The starting design is a nanobody (VHH) that lies across a largely helical surface of its target, a DUF465 domain-containing protein from Pseudomonadota. All structures and outcomes here are computed, so each verdict comes from a predicted interface and none from an experiment.

Target sequence: MHLFMADLADDDEEALKAKLQELYLEHRDLDDAIAALMKDGMFDQLQIQRLKRKKLKLKDQIAHIQSLLIPDIIA

Starting design: EVQLVESGGRLVRTGGSLRLSCAASGSIKSAYVMGWFRQAPGKEREVVALIFTRSGIEWHADFVKGRFTISRDNAKNTVYLQMNSLKPEDTAVYYCAAFVRGESGVYWGQGTQVTVSS

Backbone model:
């Protein structure tokens, strides 16, 4: 009966991996959109910075989920 | 080929609401992001809201957060902007945009004028 937590942890890990893939897609698509806007040439640094802040937030969310998938072995 | 036609812009009073529509023609399956931009007289065009077409996830600029909502009807190839609590500062031409993978630049519509009177 000691393994209930292991079964639940497998489902949680799958959910985190799925979320991670979604975030990778969003980051890639946002990066491509920023590049397209910069090629368009009609936008100043302030408008591009708004989108870059969203991209940075996505990168932070990715790093957070990655840390949840890598166990802490210090102790 | 992607062609975008905006509609719904008109004169409204401060505090009023509008819904803008953007009809896309041709194949839009390769658009990975669609969105709304606006340009006020004498100002540069600015991003208002984006929608990621694969995930459906939305992003809104801080200056419209809580007041504007982007949405998409995949079956009709139509993107909407619901605009609530309108202010005179929202007066601008609103442009629909589509970002297509493999294309250089952005596809723009002709724009629809929104005027908010005090």
């Amino acid at each position: 009966m000691h393994l209930f937590m292991a079964d639940l942890a497998d489902d949680d890990e799958e959910a985190l991996k799925a979320k991670l893939q979604e975030l990778y897609l969003e980051h890639r698509d946002l990066d491509d959109a920023i590049a397209a806007l910069m090629k368009d040439g009609m936008f100043d640094q302030l408008q591009i910075q708004r989108l870059k802040r969203k991209k940075l937030k996505l990168k932070d969310q990715i790093a957070h989920i990655q840390s949840l998938l890598i166990p802490d072995i210090i102790a | 080929e992607v062609q975008l036609v905006e509609s719904g812009g008109r004169l409204v009073r401060t505090g009023g609401s509008l819904r803008l529509s953007c009809a896309a023609s041709g194949s839009i399956k390769s658009a990975y992001v669609m969105g709304w931009f606006r340009q006020a007289p004498g100002k540069e065009r600015e991003v208002v809201a984006l929608i990621f077409t694969r995930s459906g996830i939305e992003w809104h600029a801080d200056f419209v957060k809580g007041r504007f909502t982007i949405s998409r009807d995949n079956a009709k190839n139509t993107v909407y902007l619901q605009m609530n609590s309108l202010k005179p500062e929202d007066t601008a031409v609103y442009y629909c945009a589509a970002f297509v993978r493999g294309e250089s630049g952005v596809y723009w519509g002709q724009g629809t004028q929104v005027t908010v009177s005090s």

Residues are numbered sequentially along each chain, not by an antibody scheme. In CDR2, Phe52, Arg54 and Ile57 cover the target from Glu22 to Leu30, while Trp59 lies against target Arg50, Leu51 and Lys54. Tyr32 of CDR1 and Arg101 of CDR3 meet the target's Asp29 and Asp32, and binder Phe99 and Val106 rest on its Ala36 and Leu37. The framework takes part too, with Phe37, Arg45 and Trp108 gathered around target Phe43. Each candidate mutates the binder, working from the best design so far.

## Candidate 1

Tyr32 to Phe with Ser104 to Leu is predicted to weaken binding. The phenyl ring still covers target Asp29, Asp32 and Ala33, but without the hydroxyl it cannot hydrogen-bond to the Asp32 backbone. Leu104 loses the serine's glancing contact with target Lys39, and binder Arg45 leaves target Phe43. Either mutation could be responsible, and neither is kept.

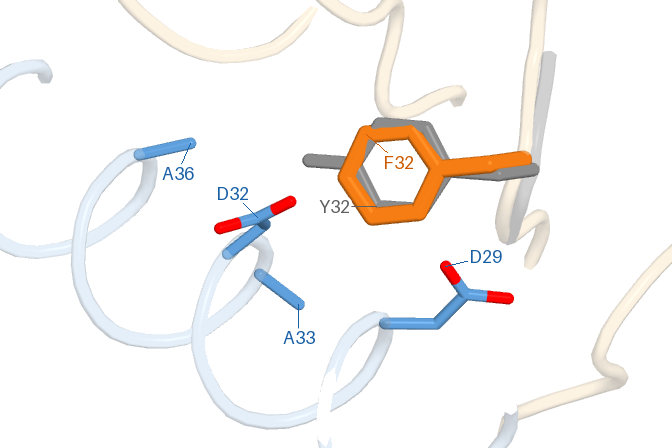
Tyr32 to Phe beside target Asp29, Asp32, Ala33 and Ala36, with the old side chain gray, the new one orange and target residues blue. Here and below, any dashes link polar atoms that lie close in one sampled model; the text follows the consensus of the predictions, so the two can differ.

## Candidate 2

With Phe52 to His and Phe99 to Asn, the modelled interface deteriorates sharply. The original rings cover target Glu26, Asp29 and Leu30, and target Ala33, Ala36 and Leu37, respectively. The variant cannot be placed reliably, so its contacts are unknown, but polar replacements probably suit the leucines and alanines of this helix poorly.

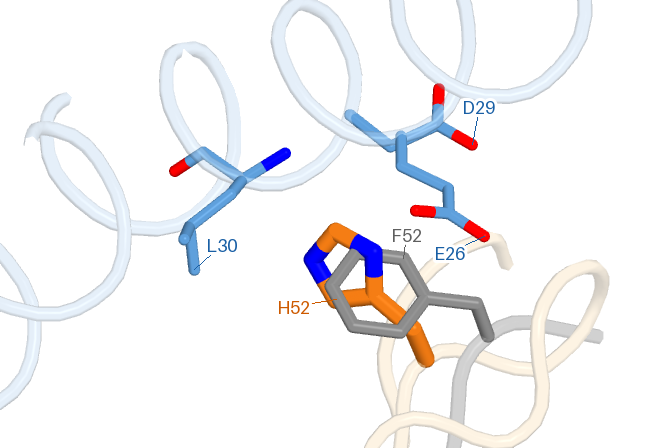
Phe52 to His, shown with target Glu26, Asp29 and Leu30.

## Candidate 3

The calculation disfavors Phe52 to Leu combined with Trp59 to Gly. No dependable binding geometry emerges. Glycine removes the whole indole that spans target Arg50, Leu51 and Lys54, and leucine offers target Leu30 and its neighbours less surface than a ring does, so lost packing is a reasonable guess.

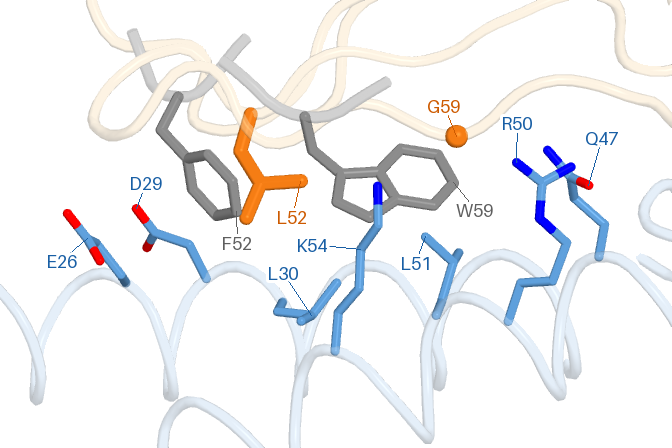
Phe52 to Leu and Trp59 to Gly, with target Glu26, Asp29, Leu30, Arg50, Leu51 and Lys54.

## Candidate 4

Leu50 to Asp together with Phe52 to Leu is predicted to be strongly deleterious. Binder Leu50 only grazes target Leu51 in the starting design, and the variant's position is uncertain. A carboxylate beside that leucine may be costly to strip of water, adding to any penalty for losing the Phe52 ring.

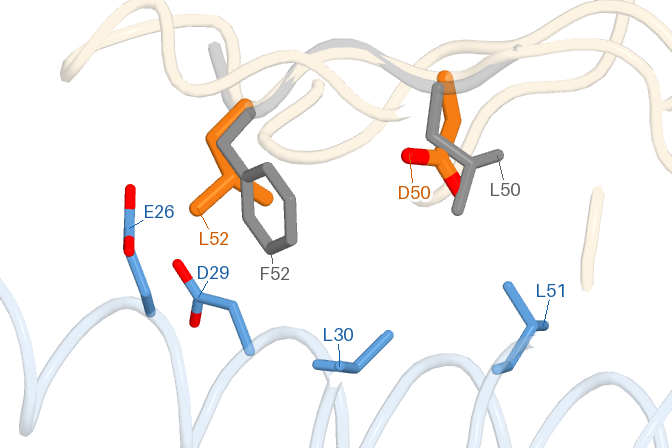
Leu50 to Asp and Phe52 to Leu, overlaid on the earlier pose near target Glu26, Asp29, Leu30 and Leu51.

## Candidate 5

Carrying Tyr32 to Phe and Gly105 to Arg, this candidate is less likely to bind, by the model. Phe32 gives up the backbone hydrogen bond and the contact with target Ala33, while Arg105 merely brushes target Ala36, as the glycine does. Farther off, binder Glu46 loses its salt bridge to target Arg50, and binder Val47 parts from target Leu51. The arginine seems to offer nothing in return.

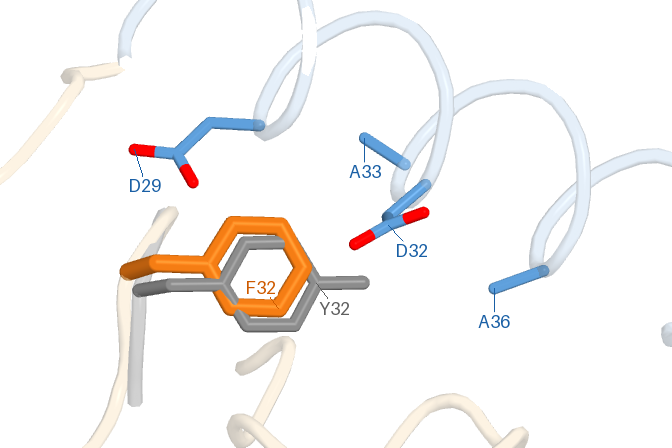
Tyr32 to Phe against target Asp29, Asp32, Ala33 and Ala36.

## Candidate 6

Tyr32 to Val plus Phe99 to Tyr is heavily disfavored by the calculation. There is no trustworthy complex to inspect. Valine may be too short to replace the tyrosine over target Asp29, Asp32 and Ala33, and Tyr99 would bring a hydroxyl to the nonpolar patch around target Ala36 and Leu37.

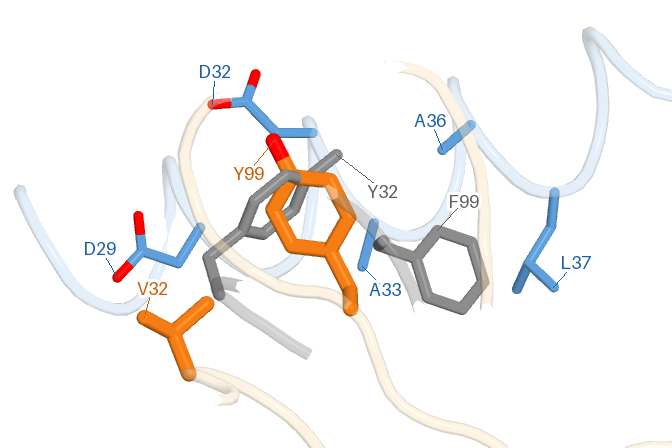
Tyr32 to Val and Phe99 to Tyr, with target Asp29, Asp32, Ala33, Ala36 and Leu37.

## Candidate 7

Mutating Val33 to Asn and Arg54 to Trp is predicted to weaken binding greatly. Beforehand, Val33 skims target Asp29 and Arg54 leans on target Leu25; afterwards, the model settles on no convincing arrangement. Removing a positive charge near such an acidic stretch could hurt, as could making position 33 polar. The starting design remains the best so far.

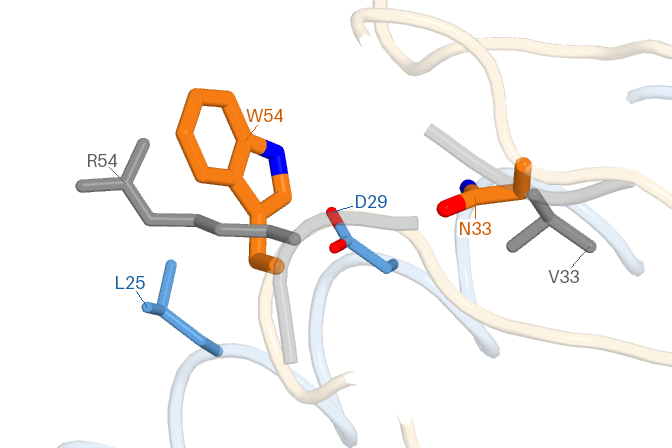
Val33 to Asn and Arg54 to Trp, superimposed on the earlier pose beside target Leu25 and Asp29.

## Candidate 8

With Tyr32 to Phe and Ile57 to Ser, the modelled interface improves. Where the isoleucine presses against target Glu22 and Glu26, the serine hydrogen-bonds to Glu26, plausibly a better match for an acidic surface. Phe32 keeps the tyrosine's packing without its hydrogen bond. Binder Val47 shifts from target Leu51 to Gln47, and binder Glu46 loses its salt bridge.

Since Phe32 also appears in two disfavored candidates, the serine is the likelier source of the gain, though it is not tested alone. Both mutations are carried forward.

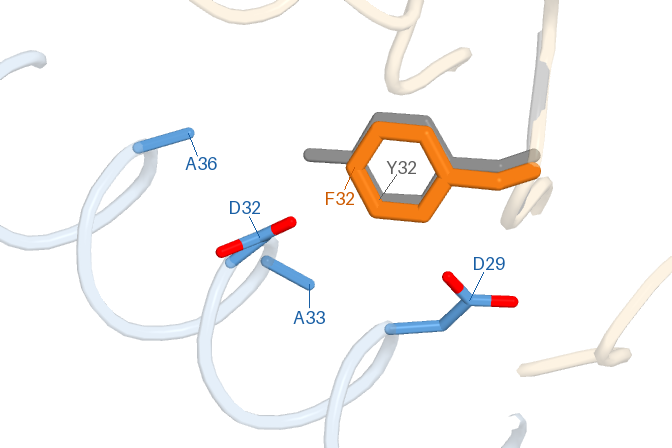
Tyr32 to Phe near target Asp29, Asp32, Ala33 and Ala36.

## Candidate 9

Adding Phe52 to Leu and Ser104 to Leu is predicted to be deleterious. In the best design so far, Phe52 contacts target Glu26 and Leu30; leucine reaches Glu26 and Asp29, exchanging a hydrophobic partner for a charged one. Leu104 engages target Lys39 less than the serine does, and framework contacts with target Gln47 and Arg50 disappear. Any of these losses might contribute.

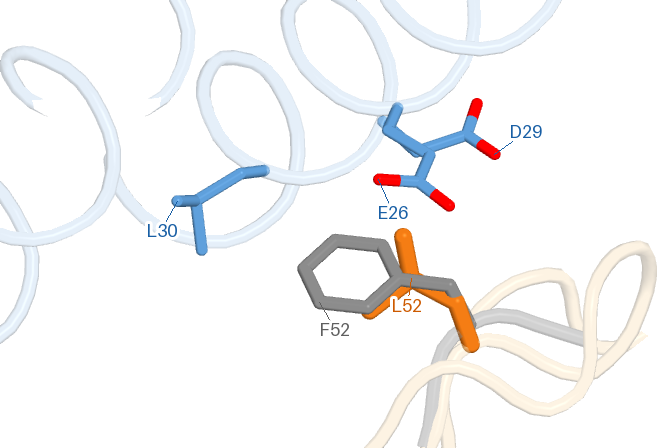
Phe52 to Leu alongside target Glu26, Asp29 and Leu30.

## Candidate 10

Phe52 to Leu paired with Phe99 to Leu makes the design far less likely to bind, by the model. Leu52 retains target Glu26 but misses Leu30, and Leu99 retains target Ala33 and Ala36 but misses Leu37. Each smaller side chain thus lets go of a target leucine, which suggests that hydrophobicity is not enough without reach. A new salt bridge from binder Asp62 to target Arg50 does not rescue the candidate.

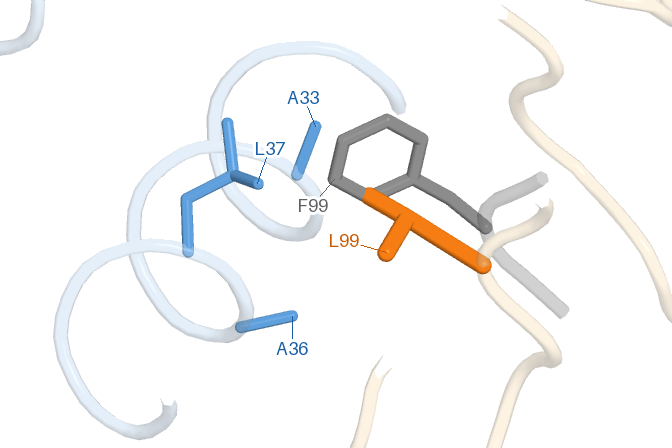
Phe99 to Leu, shown with target Ala33, Ala36 and Leu37.

## Candidate 11

The calculation favors Ser55 to Val combined with Val106 to Ile. Ser55 hardly reaches target Glu22 and Glu26, whereas valine sits against both and against target Leu25, which binder Arg54 now vacates. Ile106 holds the same target residues as before, Ala36 and Leu37, with an extra carbon, and the salt bridge from binder Glu46 to target Arg50 returns. Fuller nonpolar packing at either site could explain the gain. Both mutations join the best design so far.

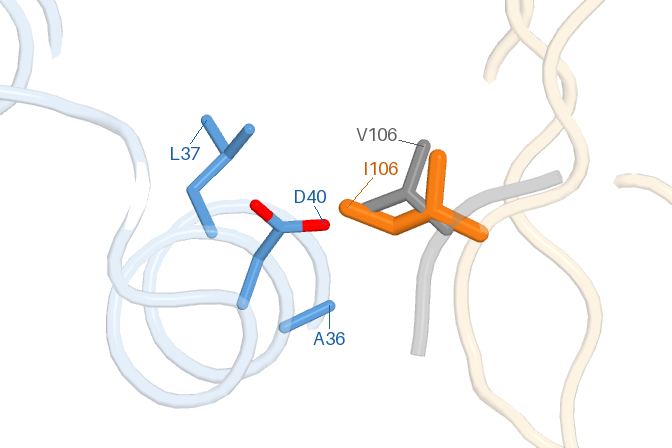
Val106 to Ile beside target Ala36, Leu37 and Asp40.

## Candidate 12

Glu58 to Thr with Phe99 to Leu is predicted to weaken binding. Position 58 goes from no consistent contact to a faint one with target Lys54. Leu99 again falls short of target Leu37, supporting the idea that the ring is needed to span this patch. Binder Glu46 also disengages from target Gln47 and Arg50, so the cost may not be purely local.

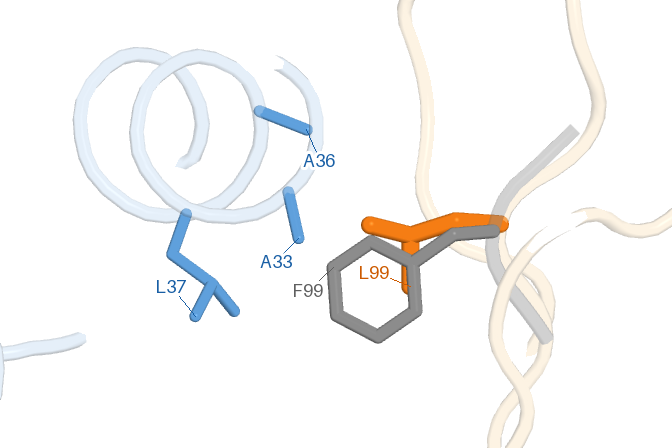
Phe99 to Leu against target Ala33, Ala36 and Leu37.

## Candidate 13

After Phe52 to Leu and Val55 to Thr, the modelled interface deteriorates. Threonine has nearly valine's shape and gains a hydrogen bond to target Glu26, but it loses target Leu25, while Leu52 loses target Leu30. Binder Glu46 and Trp59 also release target Arg50. The new hydrogen bond apparently cannot pay for these losses.

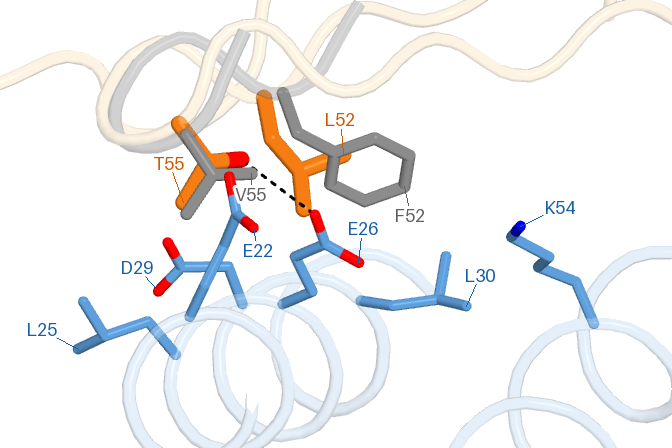
Phe52 to Leu and Val55 to Thr, with target Glu22, Leu25, Glu26, Asp29 and Leu30.

## Candidate 14

Phe32 to Asn and Ile106 to Tyr are together disfavored by the calculation. Asn32 hydrogen-bonds to target Asp29 but no longer covers target Asp32 or Ala33. Tyr106 finds no partners beyond target Ala36 and Leu37, and binder Leu50 slips off target Leu51. The missing ring at position 32 is a plausible cause, although the tyrosine's bulk may also matter.

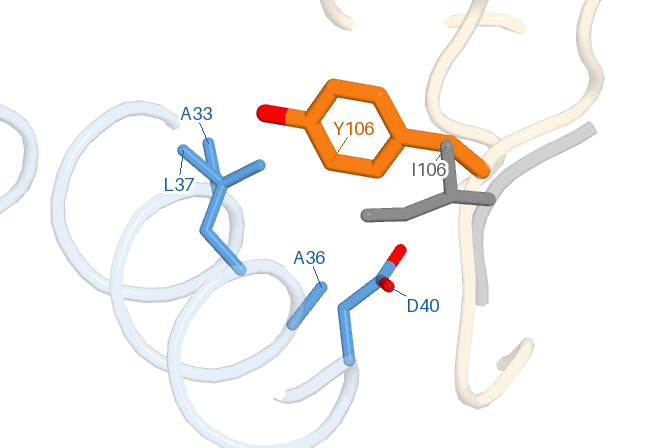
Ile106 to Tyr near target Ala33, Ala36, Leu37 and Asp40.

## Candidate 15

Val33 to Ala plus Phe52 to Leu is predicted to be deleterious. Alanine drops the valine's marginal contacts, but this time Leu52 keeps target Glu26, Asp29 and Leu30, so the local contacts explain little. The clearer losses are remote: binder Glu46 leaves target Gln47 and Arg50, and binder Trp59 also leaves Arg50.

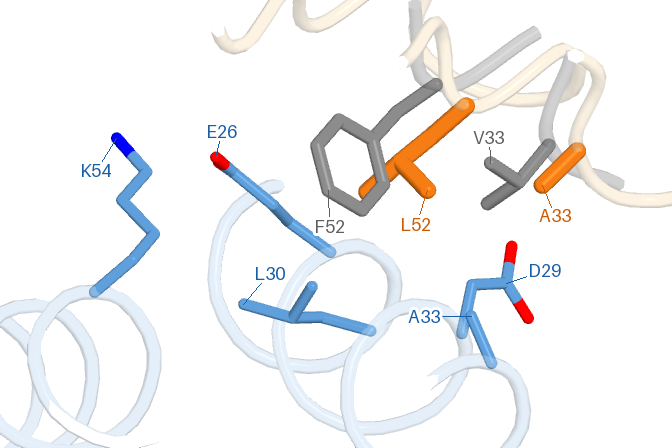
Val33 to Ala and Phe52 to Leu, with target Glu26, Asp29, Leu30, Ala33 and Lys54.

## Candidate 16

With Val33 to Asn and Phe52 to Tyr, the nanobody is much less likely to bind, by the model. Tyr52 meets target Glu26, Asp29 and Leu30 just as phenylalanine does, and Asn33 still grazes target Asp29, so the contacts do not account for so large a drop. Partly burying either new polar group is one possible cost. The pair is not kept.

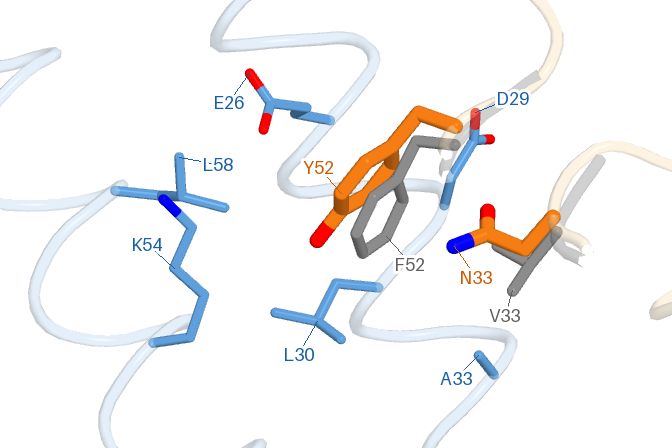
Val33 to Asn and Phe52 to Tyr, with target Glu26, Asp29, Leu30, Ala33, Lys54 and Leu58.

## The overall best design

Candidate 11 is the best overall, carrying Tyr32 to Phe, Ser55 to Val, Ile57 to Ser and Val106 to Ile. The calculation strongly favors it over the start, and its interface is predicted with confidence.

Final design: EVQLVESGGRLVRTGGSLRLSCAASGSIKSAFVMGWFRQAPGKEREVVALIFTRVGSEWHADFVKGRFTISRDNAKNTVYLQMNSLKPEDTAVYYCAAFVRGESGIYWGQGTQVTVSS

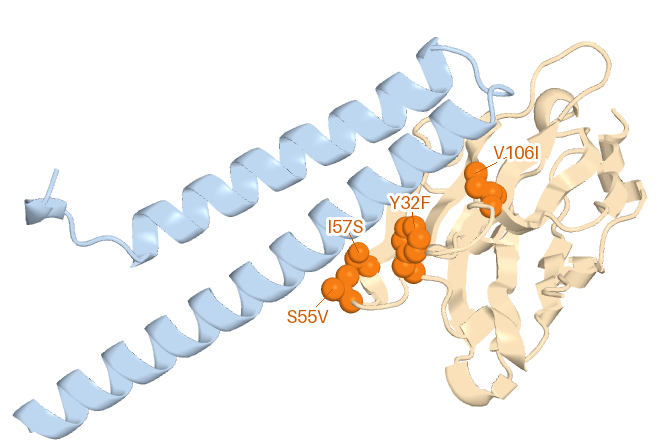
The whole final complex, with the target pale blue, the binder pale orange and side chains that differ from the start as orange spheres.

## What this target wants

The predictions favor aromatic rings along the target helix from Glu26 to Leu37: binder Phe52 on target Leu30, Phe32 on target Ala33, and Phe99 on target Leu37. At the ends of that row they favor aliphatic side chains, with binder Val55 on target Leu25 and Ile106 on target Ala36 and Leu37.

The helix's acidic groups take polar partners in the model, with binder Ser57 hydrogen-bonding to target Glu26, Arg54 pairing with target Asp29, and Arg101 with both target Asp29 and Asp32. Binder Trp59 on target Arg50, Leu51 and Lys54, and framework packing around target Phe43, complete the predicted interface. The salt bridge from binder Glu46 to target Arg50 may help, but one favored candidate does without it.

The calculations argue against shrinking binder Phe52 or Phe99 or making them more polar, and against removing the rings at binder positions 32 and 59. Candidates that replace binder Val33 or put an aspartate at binder position 50 are also disfavored. Because every mutation comes paired with another, these preferences are inferences, best supported at positions 52 and 99, where every candidate that gives up phenylalanine is predicted to bind less well.